# Design review: a nanobody against a DUF6573 family protein

The starting design was a 113-residue nanobody (VHH) aimed at a DUF6573 family protein from Colwelliaceae.

Target sequence: MDSELIDVSETAADVGYGFNTIGAPVFLTQKLWNLCVHWEQKNTDEQGFQEQNARLWDVLFICGTSLELNLQSFFNSMSHQYSILVIPRDGTSTAPVRAQLEASGNSEQGTLEIDLIDLVPNESEAW

Starting nanobody: DVQLQASGGGSVQAGGSLRLSCVASQNVFSKGGGGWYRQVPGSQRERVALISSLNAIYAGSVEGRFTISRDNAKNSIYLQMNNLKPEDSAVYYCRAFSRGPYWGQGTQVTVSS

Co-folded model of the target and the binder:
Amino acid sequence: MDSELIDVSETAADVGYGFNTIGAPVFLTQKLWNLCVHWEQKNTDEQGFQEQNARLWDVLFICGTSLELNLQSFFNSMSHQYSILVIPRDGTSTAPVRAQLEASGNSEQGTLEIDLIDLVPNESEAW
Amino acid sequence: DVQLQASGGGSVQAGGSLRLSCVASQNVFSKGGGGWYRQVPGSQRERVALISSLNAIYAGSVEGRFTISRDNAKNSIYLQMNNLKPEDSAVYYCRAFSRGPYWGQGTQVTVSS
């Protein structure tokens, strides 16, 4: 059973930077969406206030800005790895962790897909 | 119609600190984040610091010395600038990303040796 991808192309175009340079439709995997983006009132009750659109902007803003700085590397490998701070939607977390993310180009479909690779402790952040 | 008002610039000796403020007329920083840029006469504006919900990016020349922050209740972003150097002298501009490029009027920062 194939996982359904979530089309985030409109928000990616609003972000701009590397997304506009590449010009491909942008999708998130279900795993990334469910842990790092999706947010409803019950999650706020359990983990504190967040907003789904703000979480989506964290994912895309860091991708778009870092991708613009690394366009040559991206076009060589069709892969761009980056990380963000996020409070995952897991029912218990209240402090940020580091999400390791990968944006991959699909040359056959002409799309960009972002996936969650790992959630790791935020070892370097005192902020 | 979004208006951004930057303030907090001034003159300071090297090693000093300044805190810049940018207030928006609408809640635009929570939706698309914000940023600080700077420009010296005759040069392009350069990115200094950007902030989203939980994430910030800094120019290498200011990392460790500058901190960007946001207060959504006040529709504001801030730039705390510590250990200032003469090369930090510039007009500093704030920017909002949501719904197009909104720019504040600049605030002058002058650092003397």

Numbering is sequential along each chain, not by an antibody scheme. All structures were modelled, and each mutation's effect was inferred from the predicted interface rather than measured.

The nanobody sat mainly with CDR2 against a target helix. Its S52, S53, L54 and N55 hydrogen-bonded to target D58 through side chain or backbone, and L54 and N55 also reached the target strand at L85. Binder L50 and F97 rested on target F61, F97 also on W57, and binder I57 on target T65.

## 1. Positions 32 and 53

The first round changed G to S at position 32 in CDR1 and S to I at position 53 in CDR2. The glycine had no steady contact, while the serine touched target A54 and D58. Introducing the pair was predicted to leave binding about the same, so the starting design remained the current lead. The pose shifted and both new residues reached target W57, for no net benefit.

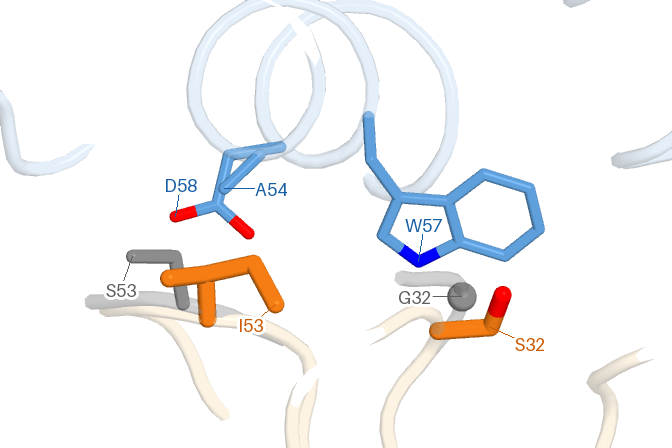
S to I at position 53 and G to S at position 32 near target A54, W57 and D58, with old side chains gray, new ones orange and target residues blue. Each close-up shows one of several predicted models, with close polar atoms joined by dashes; the description keeps to bonds found in a majority of the models.

## 2. Positions 53 and 101

This round changed S to Y at position 53, beside target A54 and D58, and P to H at position 101, a CDR3 site without steady contact. The variant was the stronger predicted binder and became the current lead.

Y53 spread over target Q50, A54, R55 and D58 and hydrogen-bonded to the E51 backbone, whereas H101 only grazed target D14. The tyrosine's broad ring and polar tip probably mattered more, though neither mutation was tested alone.

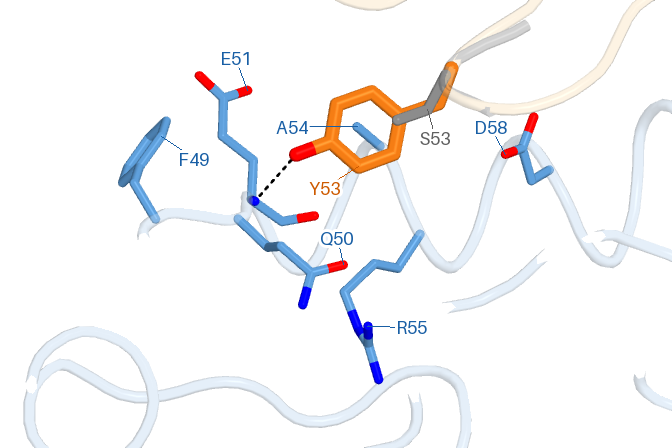
S to Y at position 53, with target Q50, E51, A54, R55 and D58.

## 3. Positions 50, 53 and 95

The mutations were L to I at position 50, Y to T at position 53 and R to Y at position 95. The leucine had rested on target F61, the tyrosine had spanned target Q50 to D58, and the arginine had brushed target Y17. In predicted binding, the variant was greatly impaired.

I50 and Y95 both touched target F61, but the pose shifted and T53 kept only its backbone bond to target D58. Losing the ring plausibly contributed.

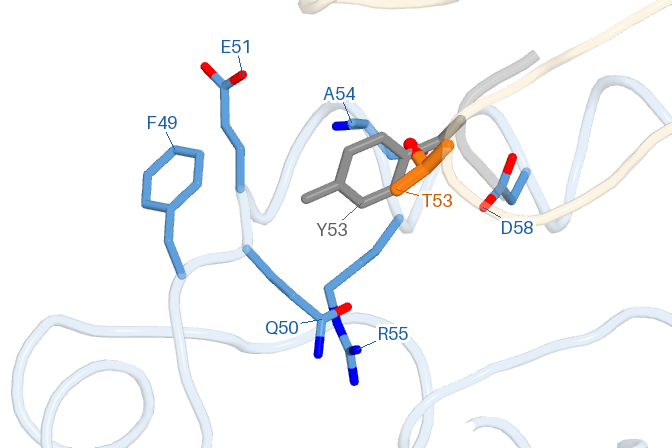
Y to T at position 53, with target Q50, E51, A54, R55 and D58.

## 4. Positions 50, 52 and 57

Next came L to V at position 50, S to N at position 52 and I to V at position 57. The old residues had touched target F61, D58 with F61, and I62, respectively. With these mutations, affinity was expected to fall sharply.

All the new side chains met target F61, but N52 lacked serine's hydrogen bond to target D58, and Y53 lost its bond to target E51. The CDR2 polar network may have been disturbed.

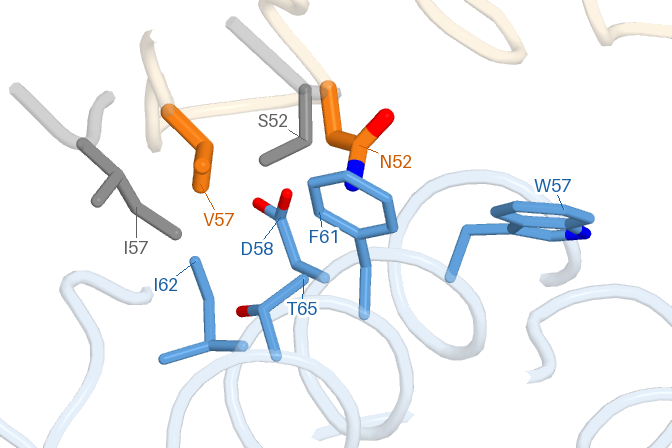
S to N at position 52 and I to V at position 57, with target D58, F61 and I62.

## 5. Positions 55, 57 and 95

This round changed N to W at position 55, I to L at position 57 and R to K at position 95. The asparagine had hydrogen-bonded to target D58 and the L85 backbone, the isoleucine had touched target I62, and the arginine had skimmed target Y17. Introducing all three was predicted to lower binding greatly.

The model could not place the nanobody reliably. Tryptophan may have been unable to reproduce asparagine's compact bridge between helix and strand.

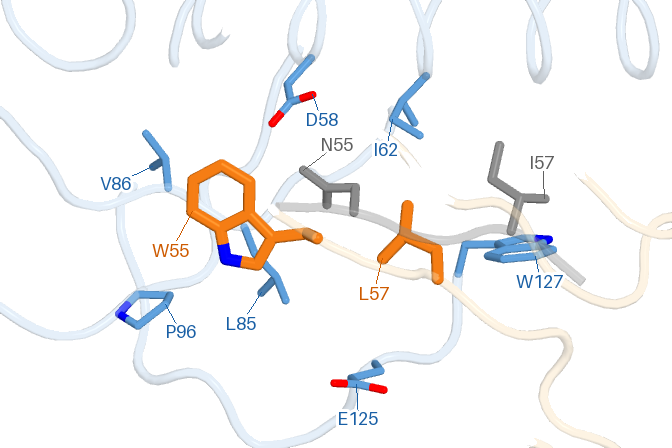
N to W at position 55 and I to L at position 57, with target D58, I62, L85 and V86.

## 6. Positions 50, 53 and 97

Here the mutations were L to Y at position 50, Y to T at position 53 and F to V at position 97. Both L50 and F97 had lain on target F61, and Y53 had covered the patch around target A54. The variant was the weaker predicted binder.

In a shifted pose, Y50 held target F61, V97 touched W57 instead, and T53 hardly reached D58. Lost aromatic surface at positions 53 and 97 was a likely cause.

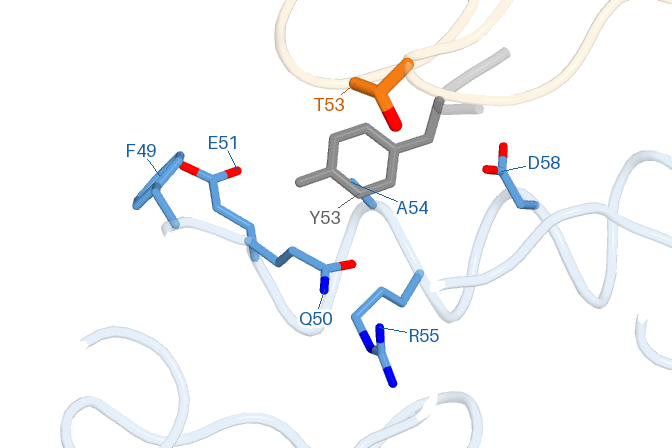
Y to T at position 53, with target F49, Q50, E51, A54, R55 and D58.

## 7. Positions 53, 55 and 57

This variant carried Y to L at position 53, N to D at position 55 and I to T at position 57. These CDR2 residues had contacted the target's A54 patch, D58 with L85, and I62, respectively. Predicted binding was severely impaired.

No dependable pose emerged. Aspartate lacks asparagine's donor group and would put negative charge beside target D58, a plausible but unisolated cause.

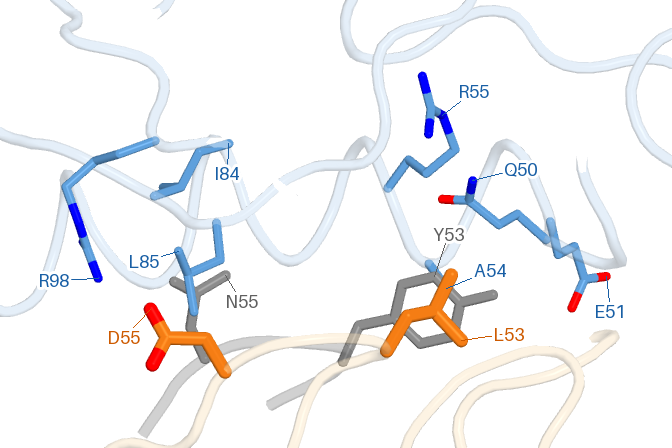
Y to L at position 53 and N to D at position 55, with target E51, A54, R55, I84 and L85.

## 8. Positions 32, 53 and 55

The round combined G to S at position 32, Y to L at position 53 and N to A at position 55. The old residues had hydrogen-bonded to target W57, to E51 and D58, and to D58 and L85, respectively. With this combination, affinity was expected to drop steeply.

The placement was again uncertain. Leucine and alanine offer no side-chain hydrogen bonds, which may have left CDR2 poorly anchored.

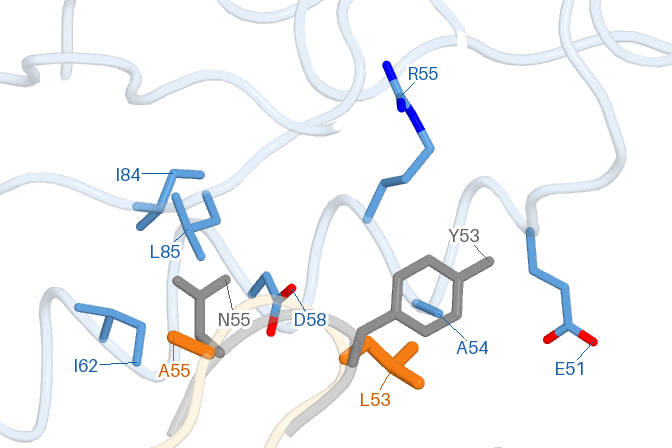
Y to L at position 53 and N to A at position 55, laid onto the earlier design's pose, with target E51, A54, D58 and L85.

## 9. Position 32

The sole mutation was G to R at position 32, where the backbone had hydrogen-bonded to target W57. Introducing it was predicted to raise binding greatly, and the variant became the current lead.

R32 kept that bond, lay against target W57 and formed a salt bridge with target D14. A long, positive side chain apparently suited an aromatic surface bordered by acid.

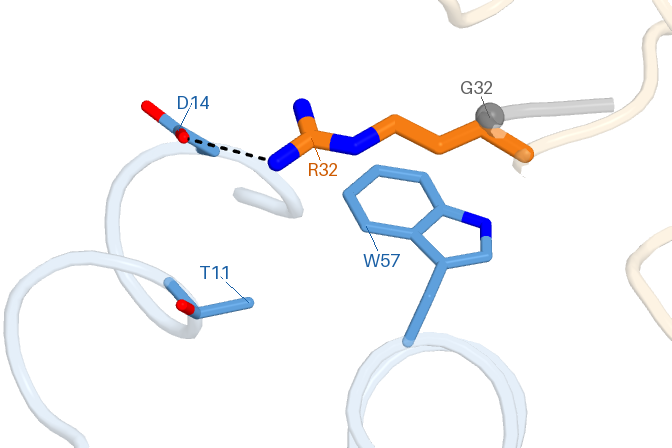
G to R at position 32, with target T11, D14 and W57.

## 10. Positions 32, 33 and 99

This round changed R to G at position 32, G to A at position 33 and R to K at position 99. R32 had engaged target D14 and W57, while the other two had no steady contact. The variant was the stronger predicted binder and took over as the current lead.

G32 only brushed target W57, but A33 nestled against target W57 and F61, and K99 formed a salt bridge with target E10. Together these seemed to outweigh the lost arginine, although their shares were not separated.

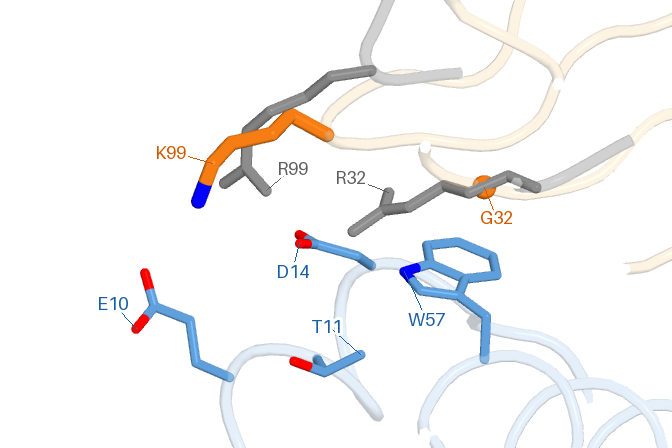
R to G at position 32 and R to K at position 99, with target E10, D14 and W57.

## 11. Positions 53 and 98

The mutations were Y to G at position 53, on the target's Q50 to R55 patch, and S to F at position 98, which had lightly touched target D14 and W57. Computed binding was impaired.

F98 settled on target W57, but G53 retained only the backbone bond to target D58, and K99 lost target E10. The new ring probably could not make up for these losses.

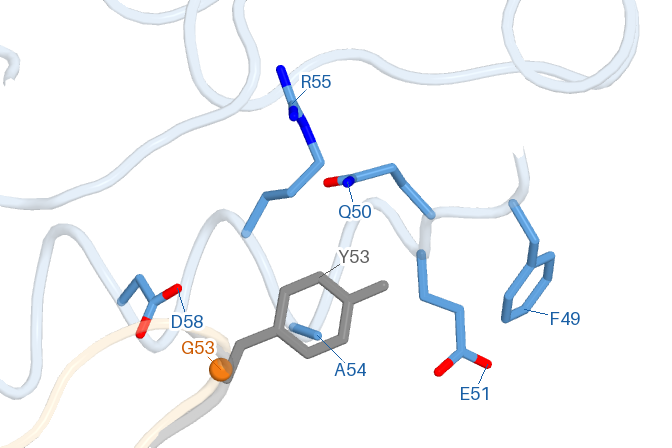
Y to G at position 53, with target Q50, E51, A54, R55 and D58.

## 12. Positions 30, 50 and 99

This round changed S to Y at position 30, L to M at position 50 and K to R at position 99. S30 had grazed target E51 and A54, L50 had touched target F61 and T65, and K99 had paired with target E10. With these mutations, affinity was expected to stay about level, and the current lead was kept.

Y30 leaned on target E51 and M50 on target Y17 and F61, while R99 gave up the salt bridge. Gains and losses may have cancelled.

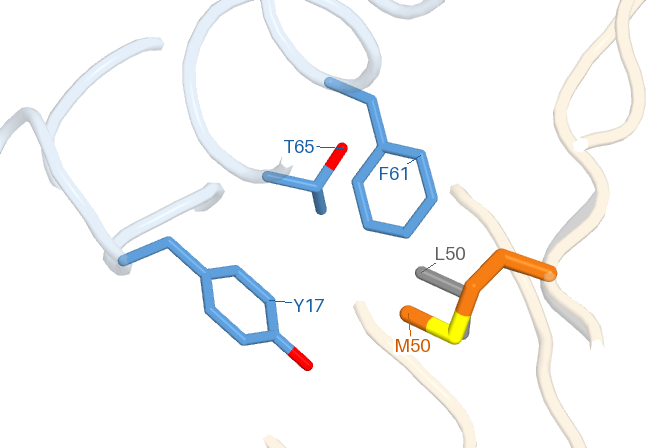
L to M at position 50, with target Y17, F61 and T65.

## 13. Position 50

The mutation was L to Y at position 50, which had rested on target F61 and T65. Introducing it was predicted to leave binding essentially intact, and the current lead stood.

Y50 kept those contacts and hydrogen-bonded to target Y17, while S52 lost touch with target F61. The site appeared to accept a larger side chain without rewarding it.

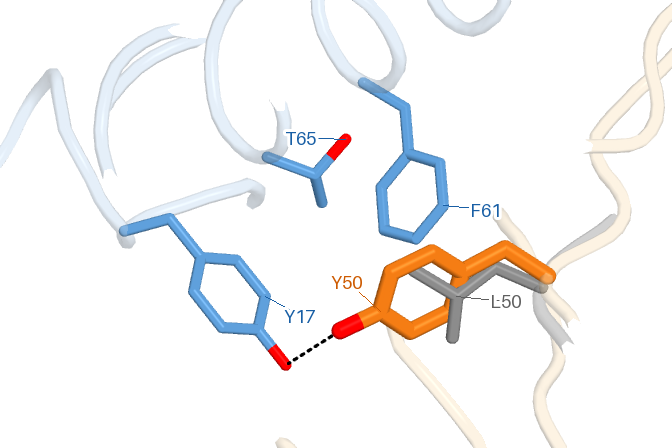
L to Y at position 50, with target Y17, F61 and T65.

## 14. Position 98

This round changed S to K at position 98, at the fringe of target D14 and W57. The variant was the weaker predicted binder. K98 made the same faint contacts and formed no salt bridge, so the contacts did not explain the decline.

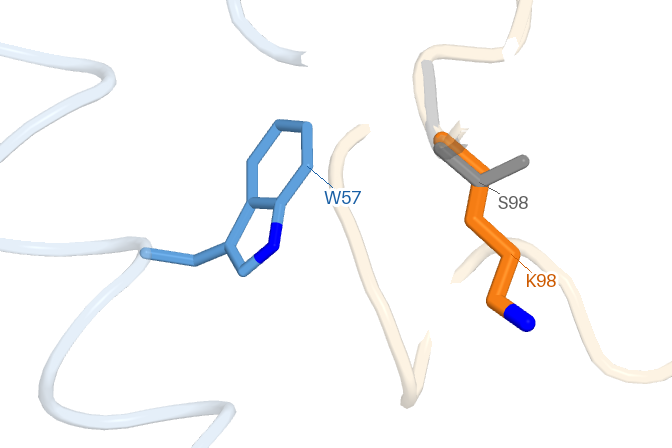
S to K at position 98, with target W57.

## 15. Positions 32 and 33

The mutations were G to E at position 32, which had skimmed target W57, and A to Y at position 33, which had sat against target W57 and F61. In predicted binding, the variant was heavily impaired.

E32 found no steady partner. Y33 kept alanine's contacts and bonded to the target A54 backbone, but F97 lost target W57 and K99 lost target E10. Crowding by the ring, or added acid near target D14, could have been responsible.

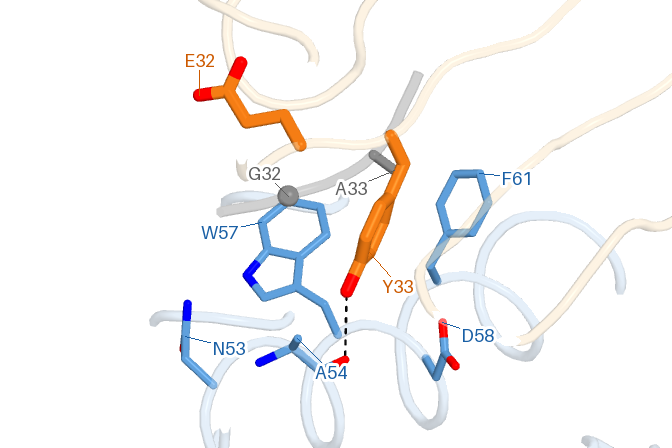
A to Y at position 33 and G to E at position 32, with target A54, W57 and F61.

## 16. Positions 52 and 98

This round changed S to N at position 52 and S to L at position 98. The former had hydrogen-bonded to target D58 and touched F61; the latter had brushed target D14 and W57. With both mutations, affinity was expected to decrease sharply.

N52 bonded to target D58 and the W57 backbone but left F61, L98 stayed peripheral, and K99 lost its salt bridge. Since the D58 bond survived here, asparagine's extra bulk may have been the problem it shared with round 4.

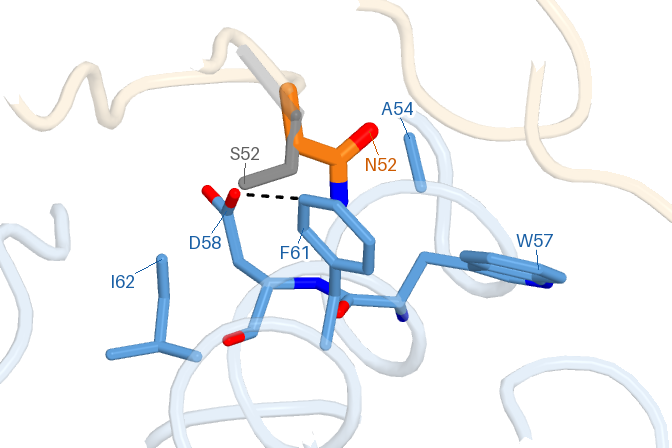
S to N at position 52, with target W57, D58 and F61.

## 17. Position 33

The only mutation was A to L at position 33, against target W57 and F61. Introducing it was predicted to lower binding greatly.

L33 touched the same rings, but binder F97 lost target Y17 and F61, and S52 packed less against target D58. As with tyrosine, a larger side chain seemed to displace its neighbors, suggesting room for little more than a methyl group.

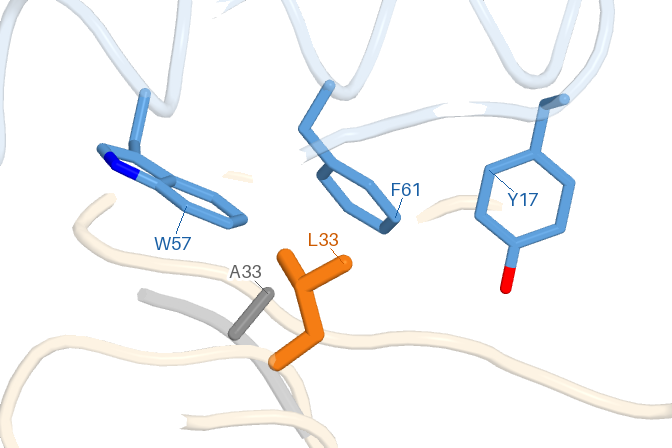
A to L at position 33, with target Y17, W57 and F61.

## 18. Positions 32, 52 and 97

The round combined G to T at position 32, S to D at position 52 and F to W at position 97. G32 had grazed target W57, S52 had bonded to target D58, and F97 had contacted target Y17, W57 and F61. The variant was a far weaker predicted binder.

T32 met target W57 and W97 kept the aromatic contacts, but D52 brought negative charge close to target D58. Binder Y53, K99 and H101 each lost a polar contact. Repulsion was a likely contributor.

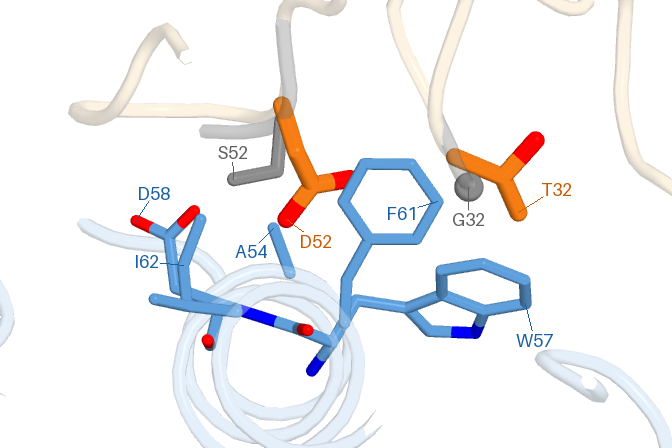
S to D at position 52 and G to T at position 32, with target W57, D58 and F61.

## 19. Position 32

This round changed G to M at position 32, at the edge of target W57. Predicted binding was about unchanged, and the current lead was retained. M32 lay on target W57 and K99 gained contact with target D14, but extra packing at this edge apparently added little.

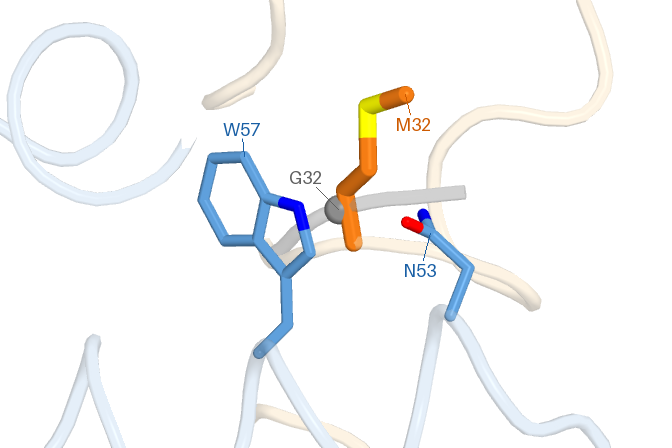
G to M at position 32, with target N53 and W57.

## What the predictions favor

The best design came from round 10, with a confidently modelled interface and far better predicted binding than the start. It carried G to A at position 33, S to Y at position 53, R to K at position 99 and P to H at position 101.

Final nanobody: DVQLQASGGGSVQAGGSLRLSCVASQNVFSKGAGGWYRQVPGSQRERVALISYLNAIYAGSVEGRFTISRDNAKNSIYLQMNNLKPEDSAVYYCRAFSKGHYWGQGTQVTVSS

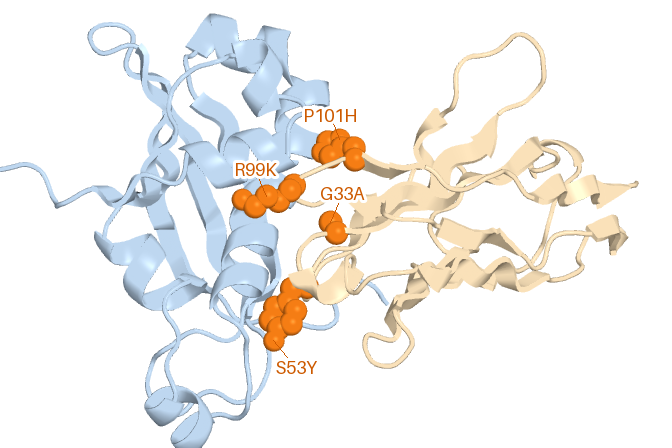
The final complex, with the target pale blue, the binder pale orange and side chains that differ from the start as orange spheres.

The predictions favor small, neutral hydrogen bonders around target D58: serine at binder position 52 and asparagine at 55, which also reaches the target L85 backbone. They favor tyrosine at 53, covering target Q50 to R55. Every variant that replaced these residues fared worse, though always with other mutations present.

On the target's aromatic patch of Y17, W57 and F61, they favor alanine at binder position 33 and phenylalanine at 97, with leucine or tyrosine about equal at 50. Positive charge appears useful where it reaches the acidic edge, as arginine at 32 did with target D14 in the G33 background and lysine at 99 did with target E10. Lysine at 98 formed no such pair, and serine is preferred there. The things to avoid are bulk at 33, larger residues at 52, acids beside target D58, and loss of the asparagine at 55.